# A nanobody against a DUF5666 domain

A phenylalanine lies on a strand of our target, a DUF5666 domain-containing protein from Pseudomonadota, in a site it shares with tyrosines, lysines and acidic residues. What should a nanobody set against such a surface?

Target: MKQFKTLLTQLLVITSLMLPWATTAALETFEKAGHITSIGYDTFTMRDQKYRISPSAQLKSNDASRNKFSDFKKGDEIYFKGKILNGVFYVDIIFYEKPDLS

Starting nanobody: QVQLVESGGGLVQAGGSLRLSCAASESTSSIFAMGWFRQAPGPEREFVATINVELSFRYYRNSVKGRFTISRDNAKNTVYLQMNNMKPEDTAVYYCAAGNNFRLRNLGSVTYWGQGTQVTVSS

Modelled complex:
Amino acid sequence: MKQFKTLLTQLLVITSLMLPWATTAALETFEKAGHITSIGYDTFTMRDQKYRISPSAQLKSNDASRNKFSDFKKGDEIYFKGKILNGVFYVDIIFYEKPDLS
Amino acid sequence: QVQLVESGGGLVQAGGSLRLSCAASESTSSIFAMGWFRQAPGPEREFVATINVELSFRYYRNSVKGRFTISRDNAKNTVYLQMNNMKPEDTAVYYCAAGNNFRLRNLGSVTYWGQGTQVTVSS
Repeated sequence: MKQFKTLLTQLLVITSLMLPWATTAALETFEKAGHITSIGYDTFTMRDQKYRISPSAQLKSNDASRNKFSDFKKGDEIYFKGKILNGVFYVDIIFYEKPDLS
Repeated sequence: QVQLVESGGGLVQAGGSLRLSCAASESTSSIFAMGWFRQAPGPEREFVATINVELSFRYYRNSVKGRFTISRDNAKNTVYLQMNNMKPEDTAVYYCAAGNNFRLRNLGSVTYWGQGTQVTVSS
């Protein structure tokens, strides 16, 4: 009698804790600026964080030498935003502007 | 091609507030930021505040930081400048600006100008 009531109480507590946890969470997003520290095929790093370029990502550039993602180089300053899914930082938009050389 | 239409200028007492609006006729890929420059008699136009059109990065002239707030409504292609605790030195013609630099601070980076709206702060 007591063991069955205790088991039922434990099941109710477990399911109650799981139900609020199973509800929708807000999508986590990010915005960053800085210099590329390394660059891969569809990834780059900045300050020890790896970023993956989403297939639908937009590039906005005022410099013809940087008008597609394959043009980027280590040391380029970029401004970008995206979302975090399962611990992966996906980039949805990148801005590049020509450096001030004067 | 892109037209910037300003509104909200006028006369205000020192310590008062005004809100400027600037509507762009369209959004284009060449516009990275929008904002405000101003010109008092004599010197050339000076940077006031700009905001990126997609990201939440905002930039302010040091003398207005904490008093002025720039914001945007992307559905309307519109930026707003809320000017609080205004001072006589804020008296100028305020120009909406749009350009292809993320940090839109220099006159040479401005691609489109509005017509200007007079803001006068009485002491």

Every structure and binding outcome here is a prediction from modelling, not a measurement. Numbering is sequential along each chain, without an antibody scheme.

Initially, that phenylalanine, target F95, meets binder F32 in CDR1, N52, E54 and L55 in CDR2, and F102 in CDR3. Each mutant is built from and compared with the best design so far, and only improvements carry forward.

## The loops around target Y79 and F95

Would we expect S to Y at position 56, with F to L at position 102, to weaken binding? Yes, much weaker binding is predicted. Binder S56 normally hydrogen-bonds to target E31, while binder F102 rests against target Y79 and F95. The mutant cannot be placed reliably, so contacts cannot tell us which mutation matters.

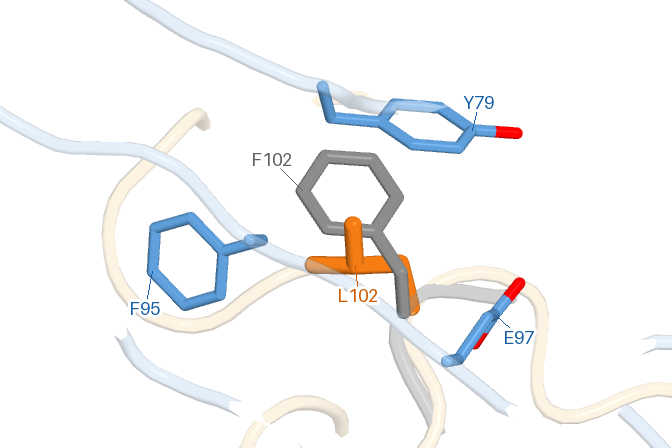
F to L at position 102, with the old side chain gray, the new one orange, and target Y79, F95 and E97 blue. Each close-up shows one of several predicted models, with close polar atoms joined by dashes; the text goes by what most predictions agree on, which may be fewer bonds.

How do L to I at position 55 and R to F at position 103 affect the bound state? It is predicted to be greatly destabilised, with no dependable binding geometry. Binder L55 ordinarily nestles among target E31, Y79, F80, K81 and F95. Phenylalanine cannot reproduce binder R103's salt bridge to target E77 or its hydrogen bond to Y79, which may contribute.

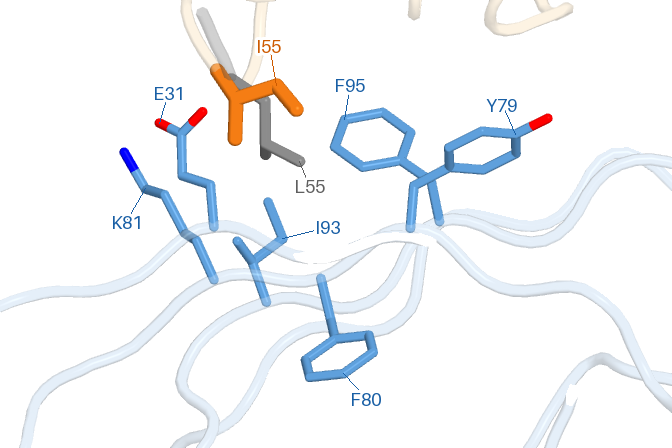
L to I at position 55, overlaid on the earlier pose, with target E31, Y79, K81 and F95.

Take F to G at position 32 with F to W at position 102: better, worse or equivalent? A far worse binder is predicted, and its placement is uncertain. Glycine removes the ring lying against target K60, S61, N62 and F95, while tryptophan adds bulk beside target Y79. Either could be responsible.

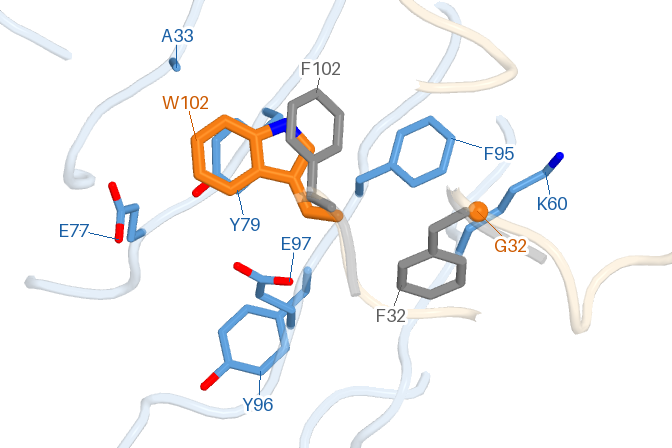
F to G at position 32 and F to W at position 102, overlaid on the earlier pose, with target K60, Y79 and F95.

Is S to T at position 29, with F to L at position 32, an upgrade? No, a predicted downgrade. Position 29 loses a glancing contact with target K60, and binder L32 reaches only target F95. Binder E54 and L55 also lose packing, suggesting that the disturbance spreads to CDR2.

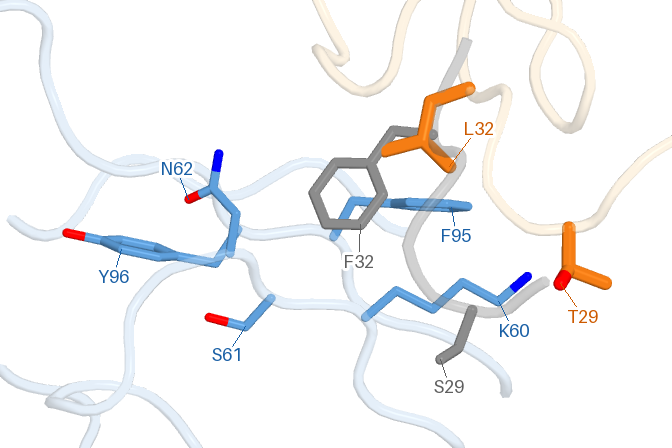
S to T at position 29 and F to L at position 32, with target K60, N62 and F95.

What are F to L at position 32 and Y to V at position 59 likely to do to binding? They are predicted to diminish it sharply. One lost ring lies against target K60 through N62 and F95, while binder Y59 only grazes target Y79. Without a trustworthy model of this complex, the cause stays open.

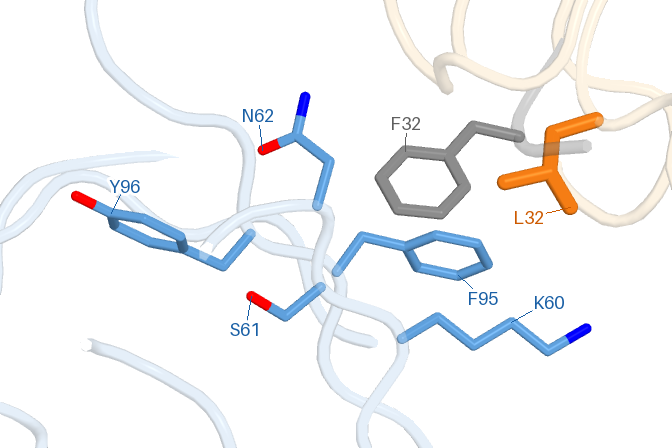
F to L at position 32, with target K60, N62 and F95.

## The target's loops and neighbouring strands

Is the mutant with N to Y at position 101 and N to R at position 106 expected to bind less well? No, better binding is predicted, and both mutations carry forward. Binder Y101 trades a hydrogen bond to target E97 for packing along E97, K98 and D100. Binder R106 newly reaches target D100 and the backbone of target S102, and binder S109 gains a hydrogen bond to D100. The longer side chains plausibly extend the interface together.

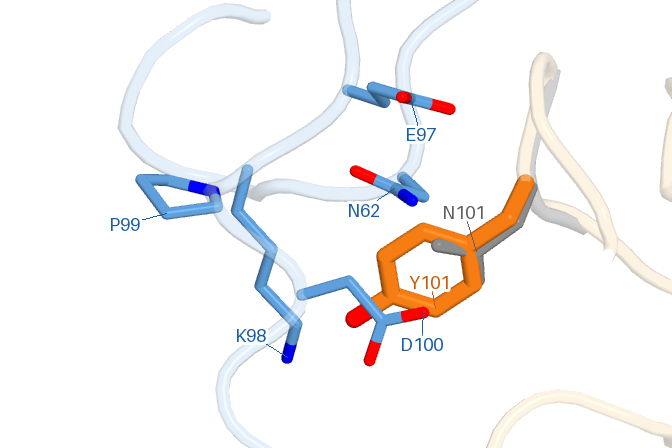
N to Y at position 101, with target E97, K98 and D100.

What does Q in place of the CDR1 ring, F to Q at position 32, do to the bound state? It strongly destabilises the modelled complex, leaving no reliable pose. A flexible, polar amide is probably a poor substitute for a ring between target K60 and F95.

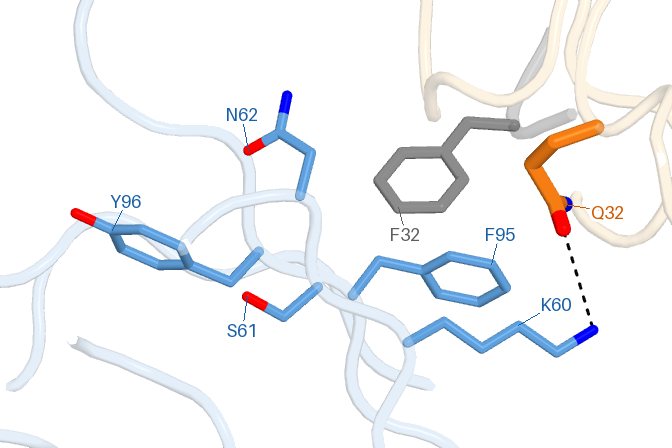
F to Q at position 32, with target K60, N62 and F95.

Is F to M at position 57, with S to G at position 109, better, worse or equivalent? Far worse, by prediction. Binder M57 keeps target A33 but exchanges E31 and K32 for Y79. Glycine lacks the hydroxyl that bonds to target D100, and binder Y101 leaves that aspartate too. Binder F32 also loses target F95, so the damage appears distributed.

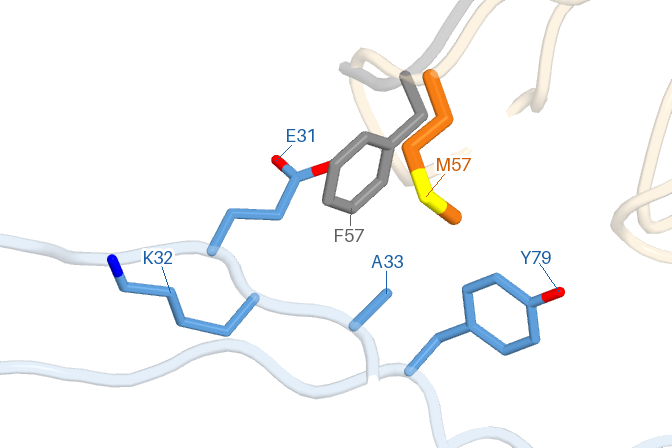
F to M at position 57, with target E31, K32, A33 and Y79.

Do E to Y at position 54 and F to Y at position 102 make an upgrade? No, a large predicted downgrade. Binder Y54 still touches target K60 but forfeits the salt bridge, and binder L55 loses target F80. Binder Y102 keeps the old contacts, though its hydroxyl might be awkward to bury. The contacts hardly explain so large a drop.

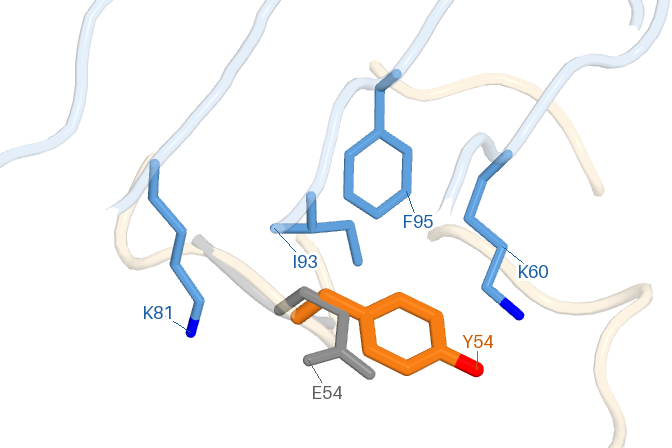
E to Y at position 54, with target K60, K81 and F95.

What is S to L at position 56 likely to do to binding? It is expected to reduce it. Leucine keeps the backbone hydrogen bond to target E31 and leans against it, but loses the side-chain bond. That carboxylate apparently prefers a hydroxyl to a hydrocarbon here.

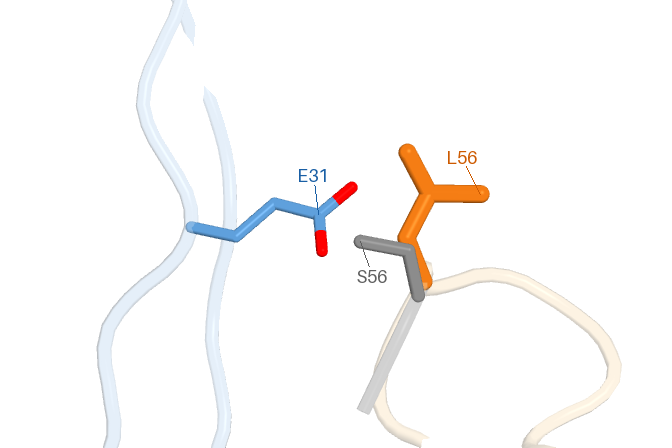
S to L at position 56, with target E31.

Is weaker binding expected from E to I at position 54? No, comparable binding is predicted, so binder E54 stays. Isoleucine gives up the salt bridge to target K60 and the backbone bond to K81, yet sits against K60 and F95. Nonpolar contact may compensate, since exposed salt bridges often contribute little.

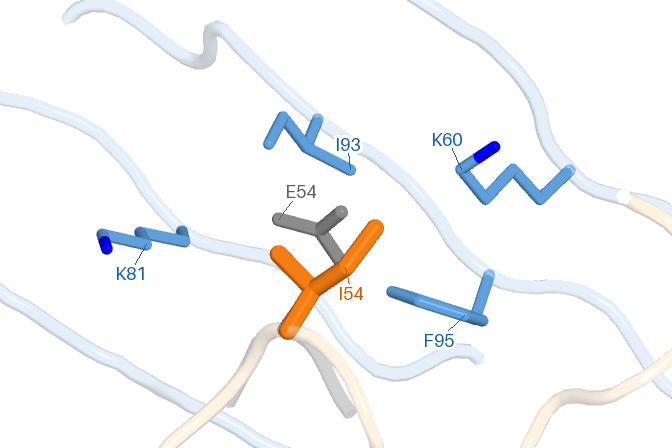
E to I at position 54, with target K60, K81 and F95.

How does S to N at position 109 affect the bound state? It is predicted to be stabilised, and we keep N109. Asparagine merely brushes target D100, losing serine's hydrogen bond, and binder Y101 loses that contact too. However, binder R106 gains a salt bridge to D100, and binder R103 a backbone hydrogen bond to target E97. The benefit therefore seems indirect.

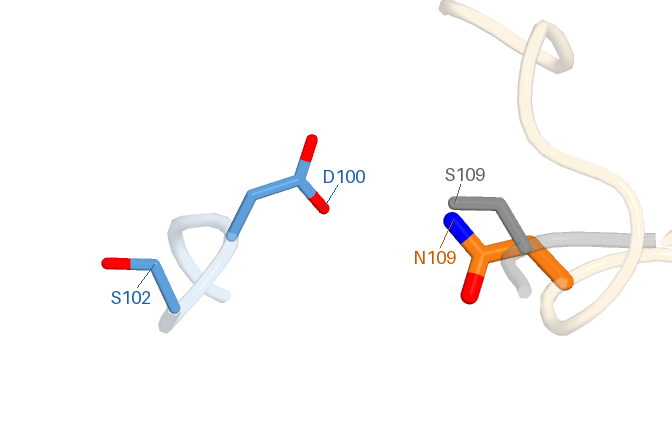
S to N at position 109, with target D100 and S102.

## The strand face and target N62

Consider N to M at position 52 with N to T at position 100: better, worse or equivalent? Much worse binding is computed. Binder M52 presses on target Y79 and F95, where asparagine only skims F95. Binder T100 keeps its backbone bond to target N62 but loses the packing, and binder E54 and L55 lose target I93 and F80. Although further contacts form elsewhere, methionine may be crowding its neighbours.

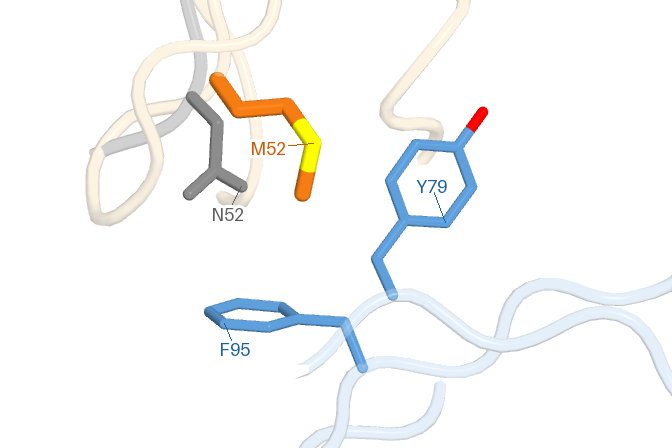
N to M at position 52, with target Y79 and F95.

Is L to I at position 55, on its own, an upgrade? No, a downgrade is expected. Isoleucine touches the same target residues, but binder S56 loses its side-chain hydrogen bond to target E31. Branching closer to the backbone may nudge the loop.

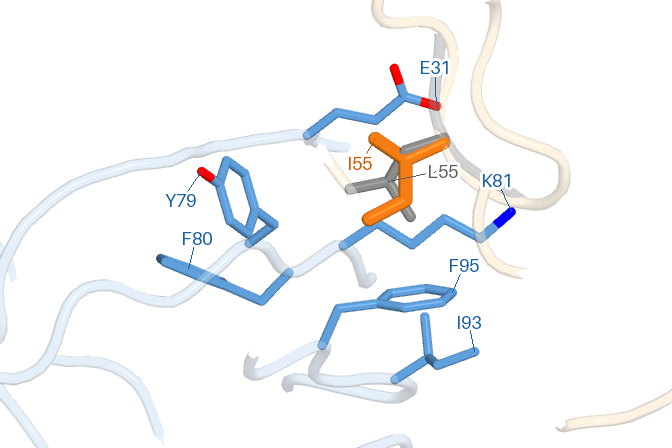
L to I at position 55, with target E31, Y79, K81 and F95.

What are F to W at position 32 and F to V at position 102 likely to do to binding? They are predicted to enhance it, and both are kept. Binder W32 retains phenylalanine's partners and adds target Y96. Binder V102 preserves the packing against target Y79 and F95 and the backbone bond to E97. Some packing disappears elsewhere, but the larger ring and smaller neighbour may fit well together; neither can be credited alone.

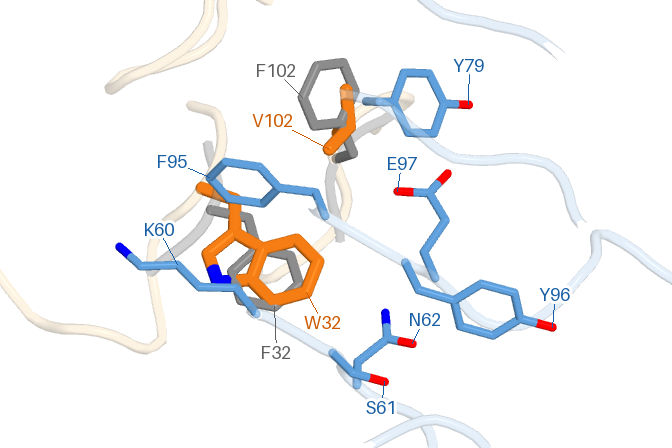
F to W at position 32 and F to V at position 102, with target Y79, F95 and Y96.

Would the mutant with F to R at position 57 and Y to S at position 101 be expected to bind less well? Yes, weaker binding is predicted. Binder R57 gains a salt bridge to target E31 but leaves A33, and binder S101 swaps packing against target E97 for a hydrogen bond. These polar bonds apparently fail to repay the lost packing.

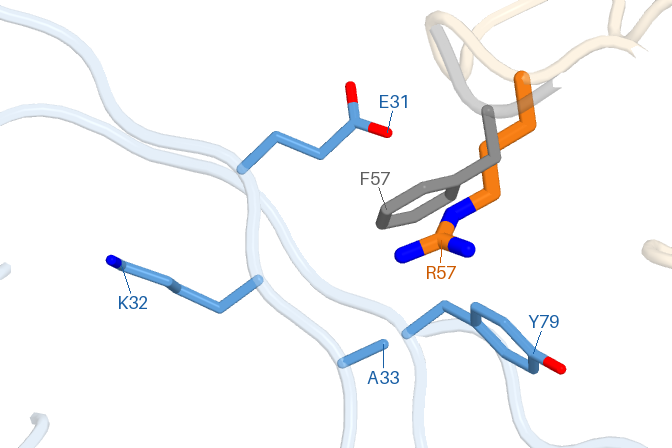
F to R at position 57, with target E31, A33 and Y79.

How do F to M at position 57 and N to Q at position 100 change the bound state? Its predicted stability is about the same, so neither is kept. Binder M57 retains only target Y79, while binder Q100 adds packing against target N62. The effects may cancel, or both may be small.

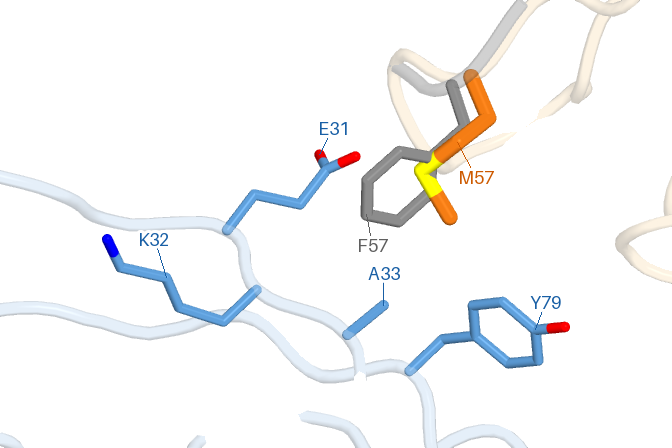
F to M at position 57, with target E31, A33 and Y79.

Is W to S at position 32 better, worse or equivalent? Far worse binding is predicted. Serine touches only target F95, abandoning K60, S61, N62 and Y96, and binder E54 switches its salt bridge from target K60 to K81. Serine seems too small to span this patch.

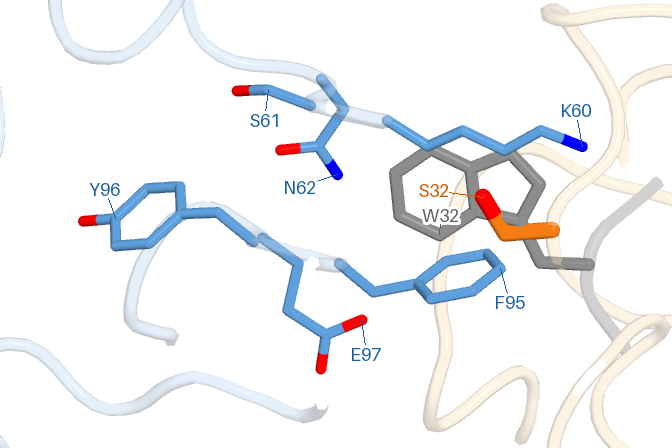
W to S at position 32, with target K60, N62, F95 and Y96.

## The whole interface

The best design overall carries W32, Y101, V102, R106 and N109. It is predicted to bind far better than the start, through a confidently modelled interface.

Final nanobody: QVQLVESGGGLVQAGGSLRLSCAASESTSSIWAMGWFRQAPGPEREFVATINVELSFRYYRNSVKGRFTISRDNAKNTVYLQMNNMKPEDTAVYYCAAGNYVRLRRLGNVTYWGQGTQVTVSS

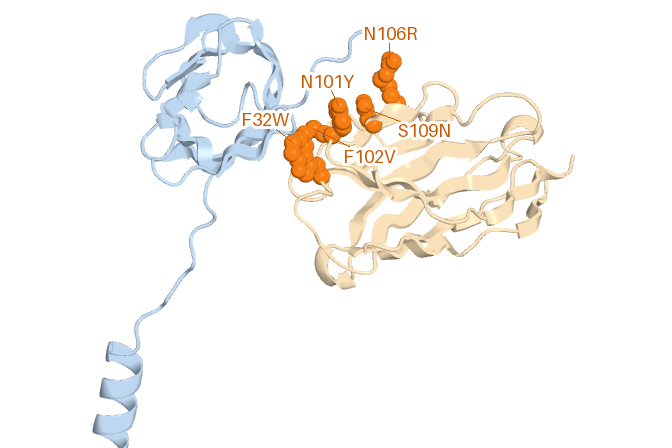
The final complex, with the target pale blue, the binder pale orange and the changed side chains as orange spheres.

What, then, does this target want? Most clearly, the predictions favor a large aromatic at binder position 32, spanning target K60 through N62 and F95. They favor leucine at binder position 55 and a small hydrogen-bond donor at 56, facing target E31. Binder position 102 accepts valine when paired with W32, and 54 accepts glutamate or isoleucine.

Toward the edges, the favored design has packing side chains at binder positions 57 and 101, arginines at 103 and 106 facing target E77 and D100, and asparagine at binder position 109. Of these, only 109 is tested alone.

The predictions argue against smaller, nonaromatic residues at binder position 32, isoleucine at 55 and leucine at 56. Less certainly, because the mutations come in pairs, they also discourage enlarging the ring at 102 or trading the rings at 57 and 101 for polar side chains.